Biochemist: A phenylalanine sits in a loop near the tail of our target, a MoaD/ThiS family protein from Flavobacteriales.

The target's sequence is: MKLVVKYFGAIAEYLEMSEEHWELEVSSSMQVREVLESRHPGLKEFTYAVSVNRKLSDVLTDSEENVEIAVLPPFAGG

The starting minibinder is: MSEEEEEEEEELLRLLAIWIKTMMELDLRSGADPEEIMERAKKQVHAFVKSMGAEEIGEKVDKLLEKFREYLEKLAEELAA

The two are predicted to dock like this:
């Protein structure tokens, strides 16, 4: 599975990046937040919403080869 | 516009509404200035929509943000009470 992960606002500033490309093996389903926070432990300090292919979702499944993830933080710096 | 395109637009607007509402509330409760929240939300939501290739819904995004300005002002008043 190939992921395009997009970061916005304060999270993009923290990571000093707005976009990241991953390859990940998903055998059944995985929690998106666990994957994100495993890669970037500092995300545990943020409140954020996650979209998967433009829909609110908490899980990655093995149903698609290419997936777009957006990490959506507070606007003003909470 | 096809039925599939209308459904995708509606899903995106629903995502935006949840993102905006949830994060504006968090920012306000954290002490951020309502005008700053609105200014940053407008920039960040439009940047998000552009990154998703959905710039055509920009007018609907502006209307959505204006509704949330009213909501944010009411919430700020309640928190000050």

How do they meet?

Structural biologist: That residue, target F75, lies against both binder helices. Helix 1 also covers target P73, P74 and L56, while helix 2 reaches target F8. All structures and binding changes here are computed predictions, not experimental observations.

Biochemist: The first design mutates the binder with M23I and M52L. M23 rests on target Y48 and P73 through F75, and M52 on target R54 and E68. What happens?

Structural biologist: Predicted binding is sharply reduced, with no reliable bound structure. Branched side chains may fit less well than flexible methionine, though either mutation could be responsible.

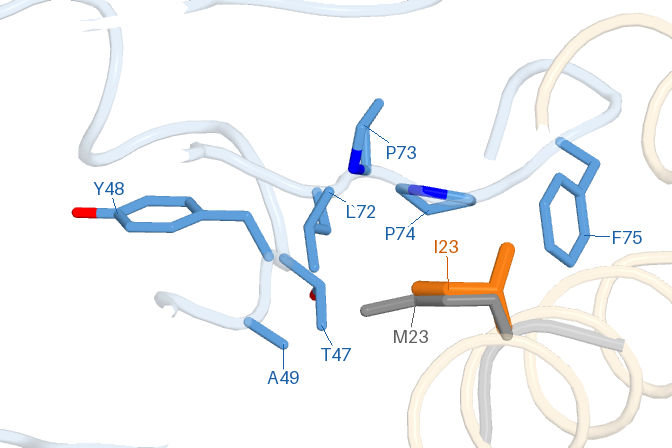
M23I near target Y48 and P73 through F75, with the old side chain gray, the new one orange and target residues blue. In every panel, a dashed line is a polar contact in that particular model; some don't hold up in repeat predictions, and the text doesn't count them.

Biochemist: What about D27H with F48N? D27 hydrogen-bonds to the target backbone at F75 and A76, and F48 touches target F8 and L72.

Structural biologist: Predicted binding is essentially unchanged, so the start remains the baseline. The binder shifts, with H27 bonding to target F75's backbone and N48 to target G9's. A new salt bridge from binder E11 to target R54 may help offset packing lost elsewhere.

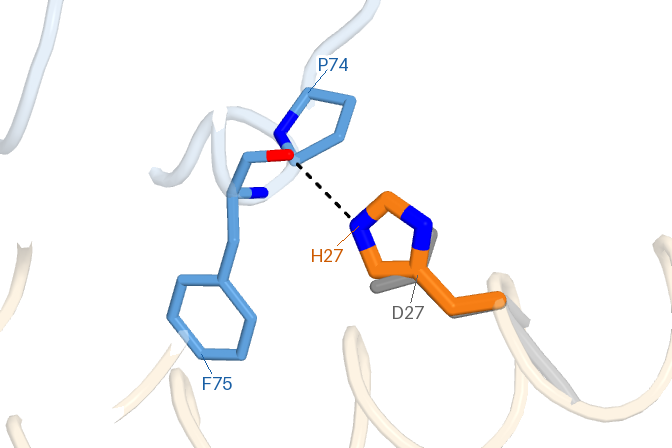
D27H beside target P74 and F75.

Biochemist: And V45F with F48W? V45 touches target F75, while F48 covers target F8 and L72.

Structural biologist: They greatly reduce predicted binding and leave the placement uncertain. Enlarging both side chains probably crowds this face of helix 2.

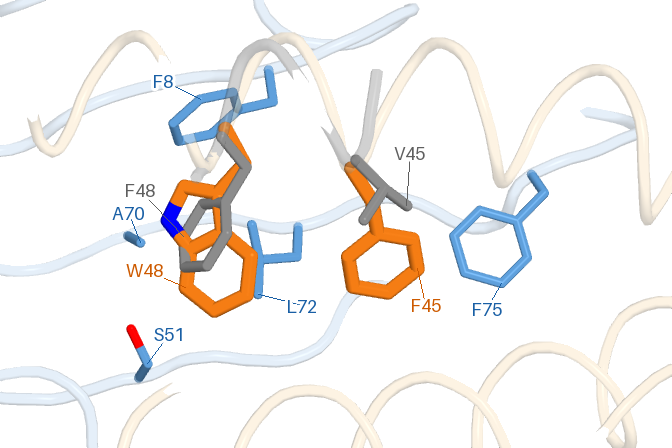
F48W and V45F near target F8, L72 and F75.

Biochemist: Next are W19F and A41I. Both original residues touch target F75, and W19 also meets target L72 and hydrogen-bonds to P73's backbone.

Structural biologist: Predicted binding is much reduced, and no dependable complex emerges. Phenylalanine lacks tryptophan's hydrogen-bonding ring NH, and isoleucine may overfill alanine's space.

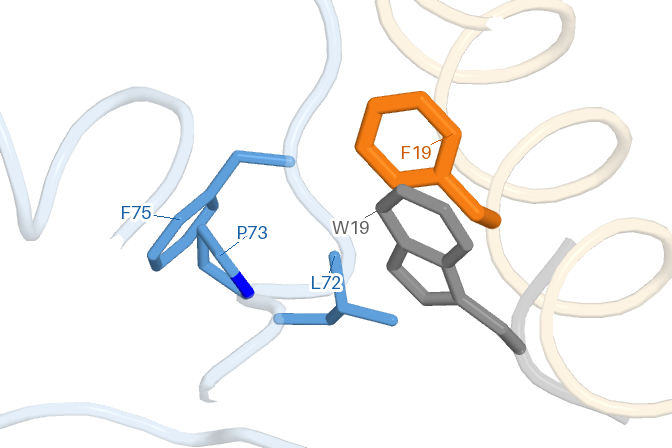
W19F beside target L72, P73 and F75.

Biochemist: How do D27M and I37F fare? D27 bonds to the backbone of target F75 and A76, residues that I37 only grazes.

Structural biologist: Predicted binding is reduced. The geometry is uncertain, but methionine's inability to replace those hydrogen bonds may contribute.

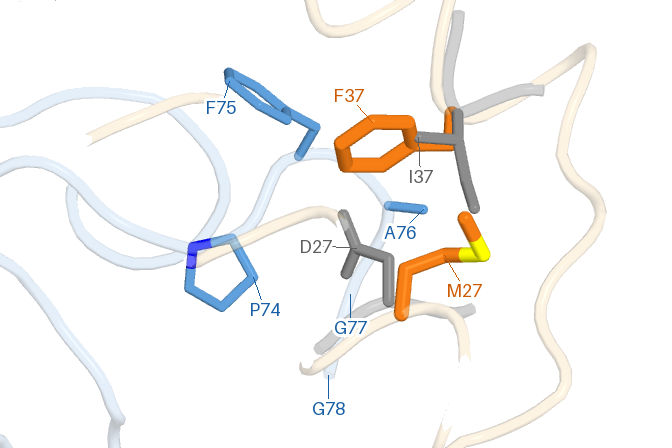
D27M and I37F near target P74, F75 and A76.

Biochemist: Then come I20L and L26F. I20 hardly reaches target F75, and L26 lies on target T47 and P74.

Structural biologist: Predicted binding is improved, making this the baseline. L20 now packs against F75, and F26 keeps leucine's partners. Binder R40 gains a hydrogen bond to F75's backbone, while binder V45 loses touch with that residue. Better reach from L20 could explain the gain, as could an aromatic face against proline.

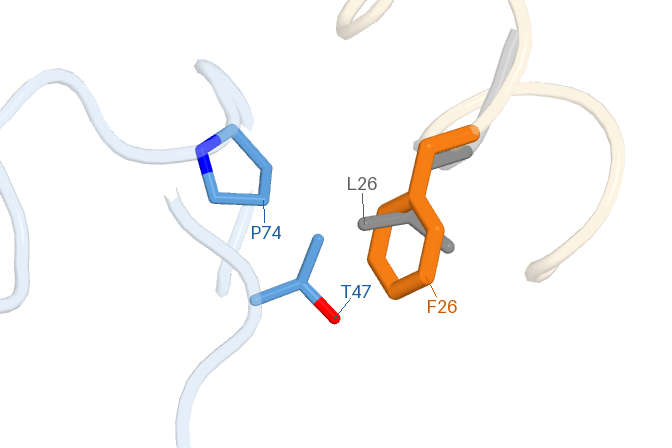
L26F beside target T47 and P74.

Biochemist: Suppose we add A41L and F48M, where alanine meets target F75 and phenylalanine meets target F8 and L72?

Structural biologist: That strongly reduces predicted binding, with no clear docking arrangement. I suspect leucine crowds F75, although F48M's effect cannot be separated out.

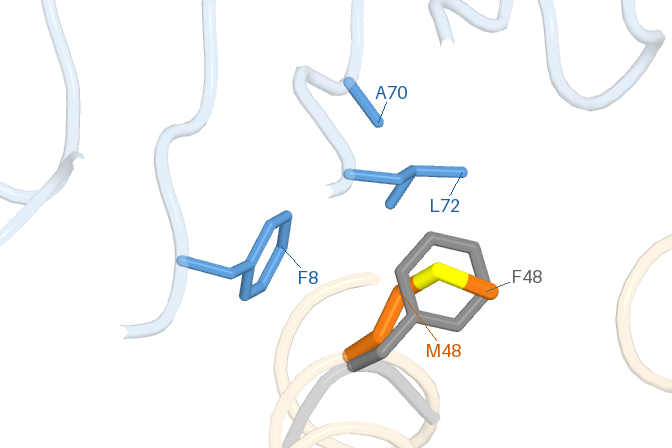
F48M near target F8, A70 and L72.

Biochemist: What of D27N and A41Y? Both positions contact target F75, D27 partly through a backbone hydrogen bond.

Structural biologist: Predicted binding is again greatly reduced, and the new contacts are unresolved. Asparagine can still hydrogen-bond, so tyrosine's bulk seems the likelier problem, though losing the charge may matter too.

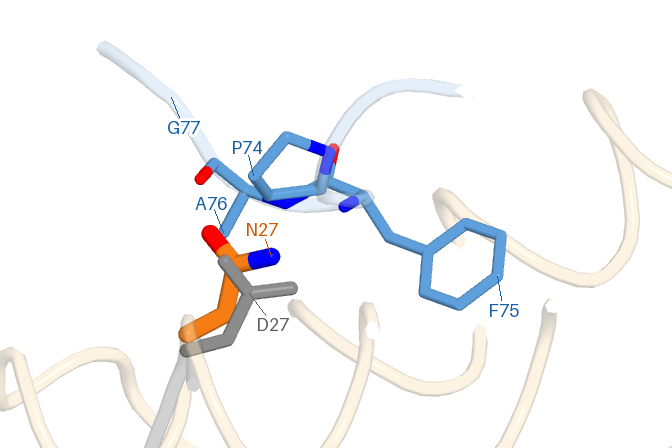
D27N beside target P74, F75 and A76.

Biochemist: Now take I18Q and Q44D. I18 leans on target L56, while Q44 touches target G9 and F75 and bonds to the latter's backbone.

Structural biologist: Predicted binding is greatly improved, and both mutations join the baseline. Q18 still meets L56 and D44 still meets F75, but binder positions 40 and 44 lose their hydrogen bonds to F75. The contacts don't explain this gain.

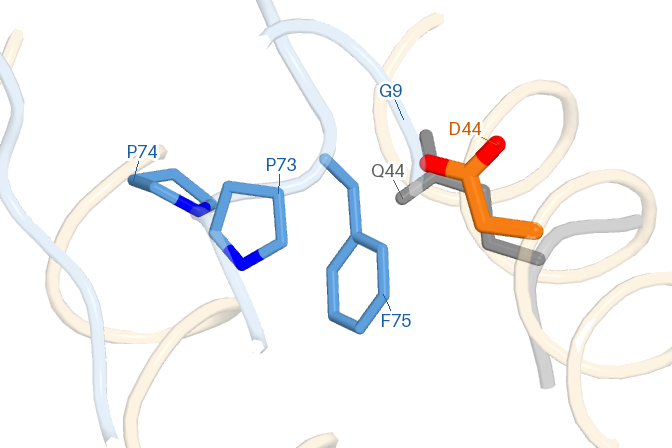
Q44D near target G9 and F75.

Biochemist: And T22I with F48L? T22 has no consistent partner, and F48 sits against target F8 and L72.

Structural biologist: This pair improves predicted binding and is carried forward. I22 brushes target L56, L48 retains F8, and binder E11 now touches target R54. Leucine may be enough to cover F8, while isoleucine may add a little nonpolar contact.

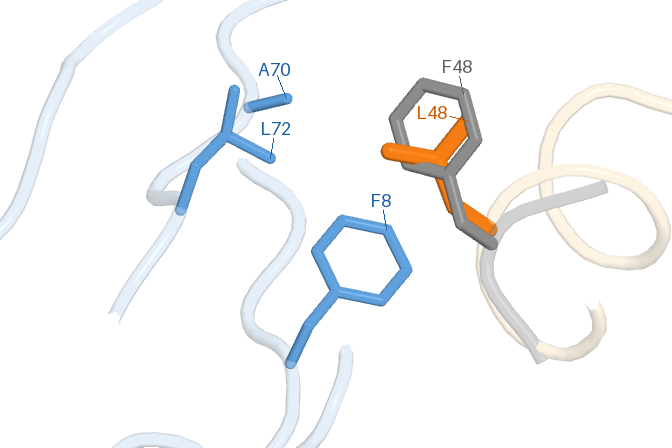
F48L near target F8, A70 and L72.

Biochemist: From there, what do D44H and L48R do? D44 lies against target F75, and L48 against target F8.

Structural biologist: Predicted binding is heavily reduced. H44 adds contact with target G9 and R48 hydrogen-bonds to target S18, but the binder shifts and its E11 loses a salt bridge to target K55. The new contacts may come at the expense of the overall fit.

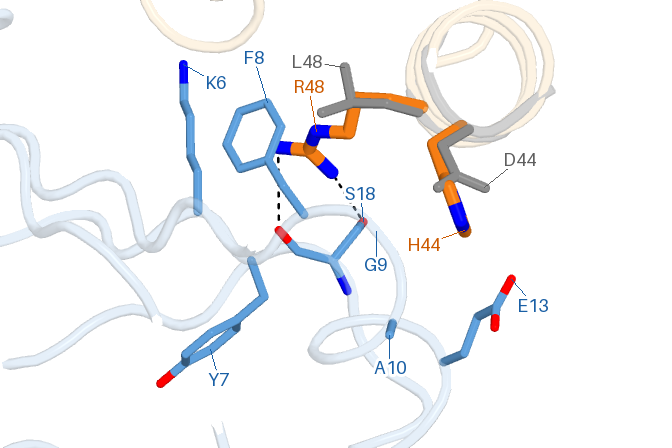
L48R and D44H near target F8, G9 and S18.

Biochemist: Consider W19Y and M23V. In the baseline, W19 touches target F8, L72, P73 and F75, and M23 spans target T47 through A49 and P73 through F75.

Structural biologist: There is a large reduction in predicted binding, without a trustworthy pose. The smaller side chains probably cannot span the same surface.

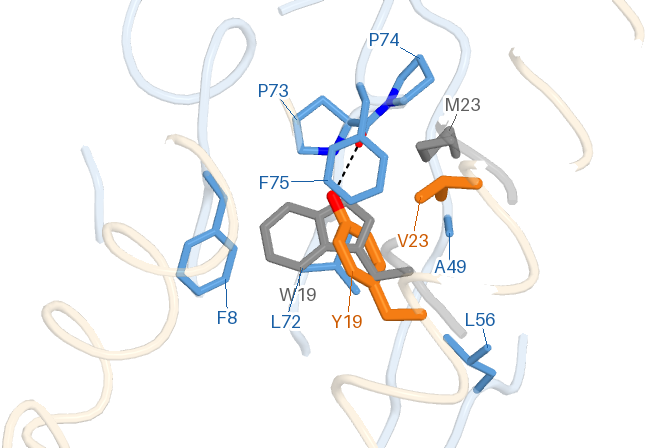
M23V and W19Y near target F8, A49, P73 and F75.

Biochemist: What if that methionine, between target Y48 and F75, becomes aromatic with M23F, alongside A41E at another F75 contact?

Structural biologist: Predicted binding is severely reduced, and the binder has no settled position. A rigid ring may not follow methionine's path, and glutamate would bring bulk and charge against F75.

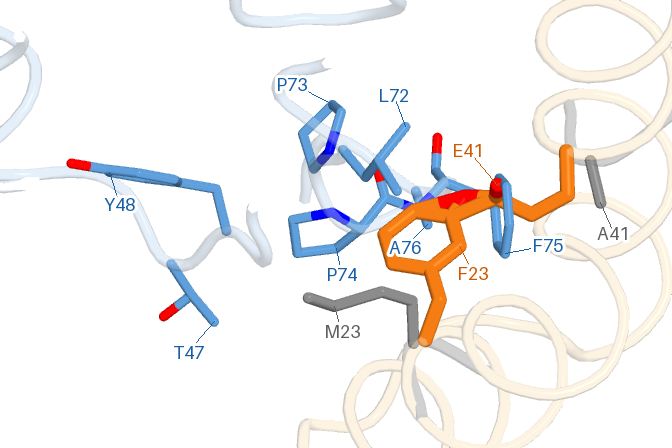
M23F and A41E near target Y48, P74 and F75.

Biochemist: How about Q18W and I37L? Q18 contacts target L56, and I37 skims target F75 and A76.

Structural biologist: Here predicted binding is greatly reduced. W18 reaches target A49 as well as L56, and L37 packs against F75, but binder M23 loses A49 and binder E11 loses target R54. Tryptophan may be taking space that methionine uses better.

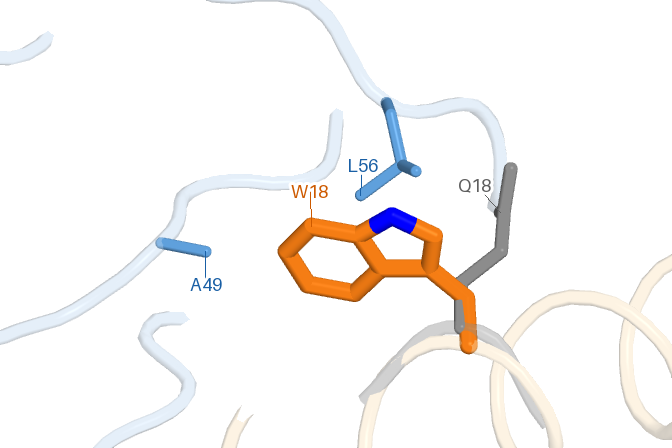
Q18W beside target A49 and L56.

Biochemist: Another design pairs D27W with S51Y. D27 bonds to target F75 and A76, while binder S51 touches target F8 and makes a backbone hydrogen bond to target K6.

Structural biologist: Predicted binding is steeply reduced. No credible complex forms in the model, perhaps because large rings lack room at one or both sites.

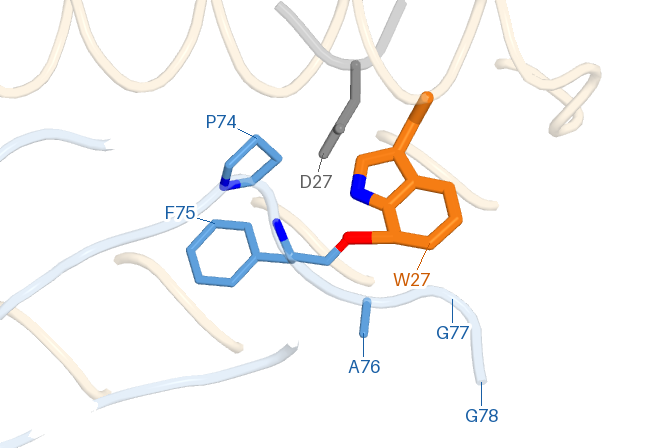
D27W near target P74 through G78.

Biochemist: And W19I with D27I? W19 hydrogen-bonds to the target backbone at P73, and D27 at F75 and A76.

Structural biologist: They leave predicted binding much reduced and the pose undetermined. Isoleucine's side chain cannot make those bonds, which plausibly loosens the hold on the loop.

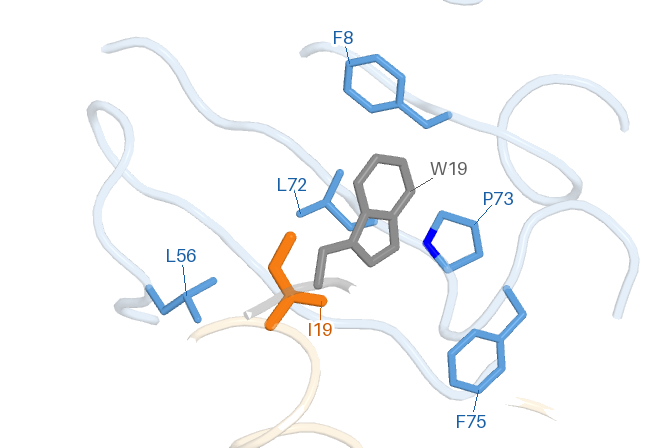
W19I near target F8, L72, P73 and F75.

Biochemist: What happens with L20E and D44E, both at positions touching target F75?

Structural biologist: Predicted binding is reduced by a wide margin, with no reliable contacts to inspect. Burying a charge in leucine's place is a likely cost, though the longer acid at 44 could also interfere.

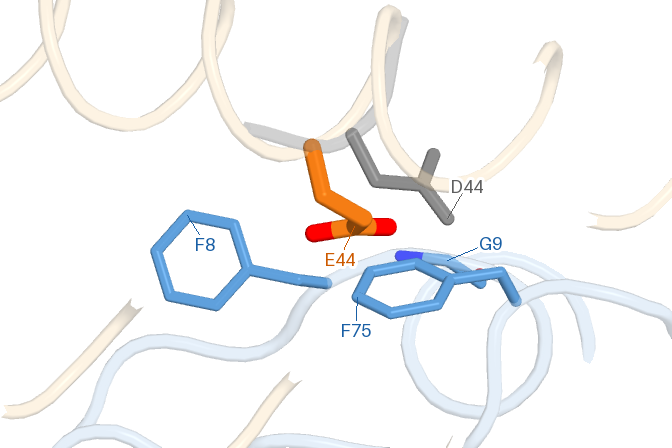
D44E near target F8, G9 and F75.

Biochemist: Which design comes out best?

Structural biologist: The one carrying I18Q, I20L, T22I, L26F, Q44D and F48L. Its predicted binding is greatly improved over the start, and its interface is modelled with confidence.

Its sequence is: MSEEEEEEEEELLRLLAQWLKIMMEFDLRSGADPEEIMERAKKDVHALVKSMGAEEIGEKVDKLLEKFREYLEKLAEELAA

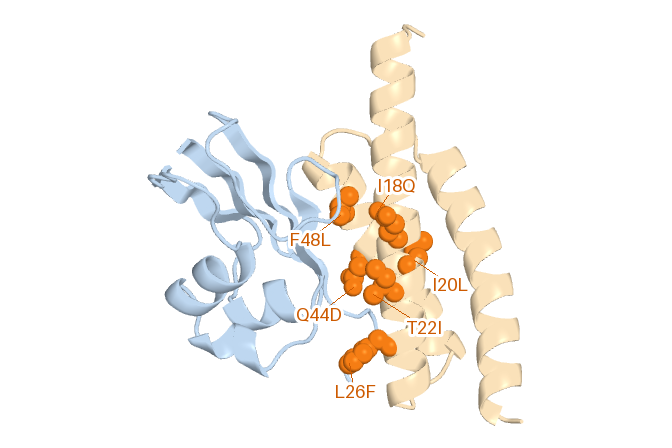
The final complex, with the target pale blue, the binder pale orange and side chains that differ from the start as orange spheres.

Biochemist: So what does this target want from a binder?

Structural biologist: The predictions favor enclosing target F75 with binder W19, L20, a flexible M23 and a small A41, while W19 and D27 hydrogen-bond to the loop's backbone. Histidine appears tolerable at 27 in a shifted pose.

Around that core, they favor aromatic F26 on target P74, a short acid at 44, moderately sized nonpolar L48 on target F8, and polar Q18 with nonpolar I22 by target L56. Because the mutations come in pairs, each individual preference is an inference.

They disfavor replacing W19 or M23, enlarging A41, putting a charge at 20 or 48, and adding bulky rings at 18, 45 or 51. Extra contacts alone do not ensure improved predicted binding, so the fit around target F75 is the first thing to preserve.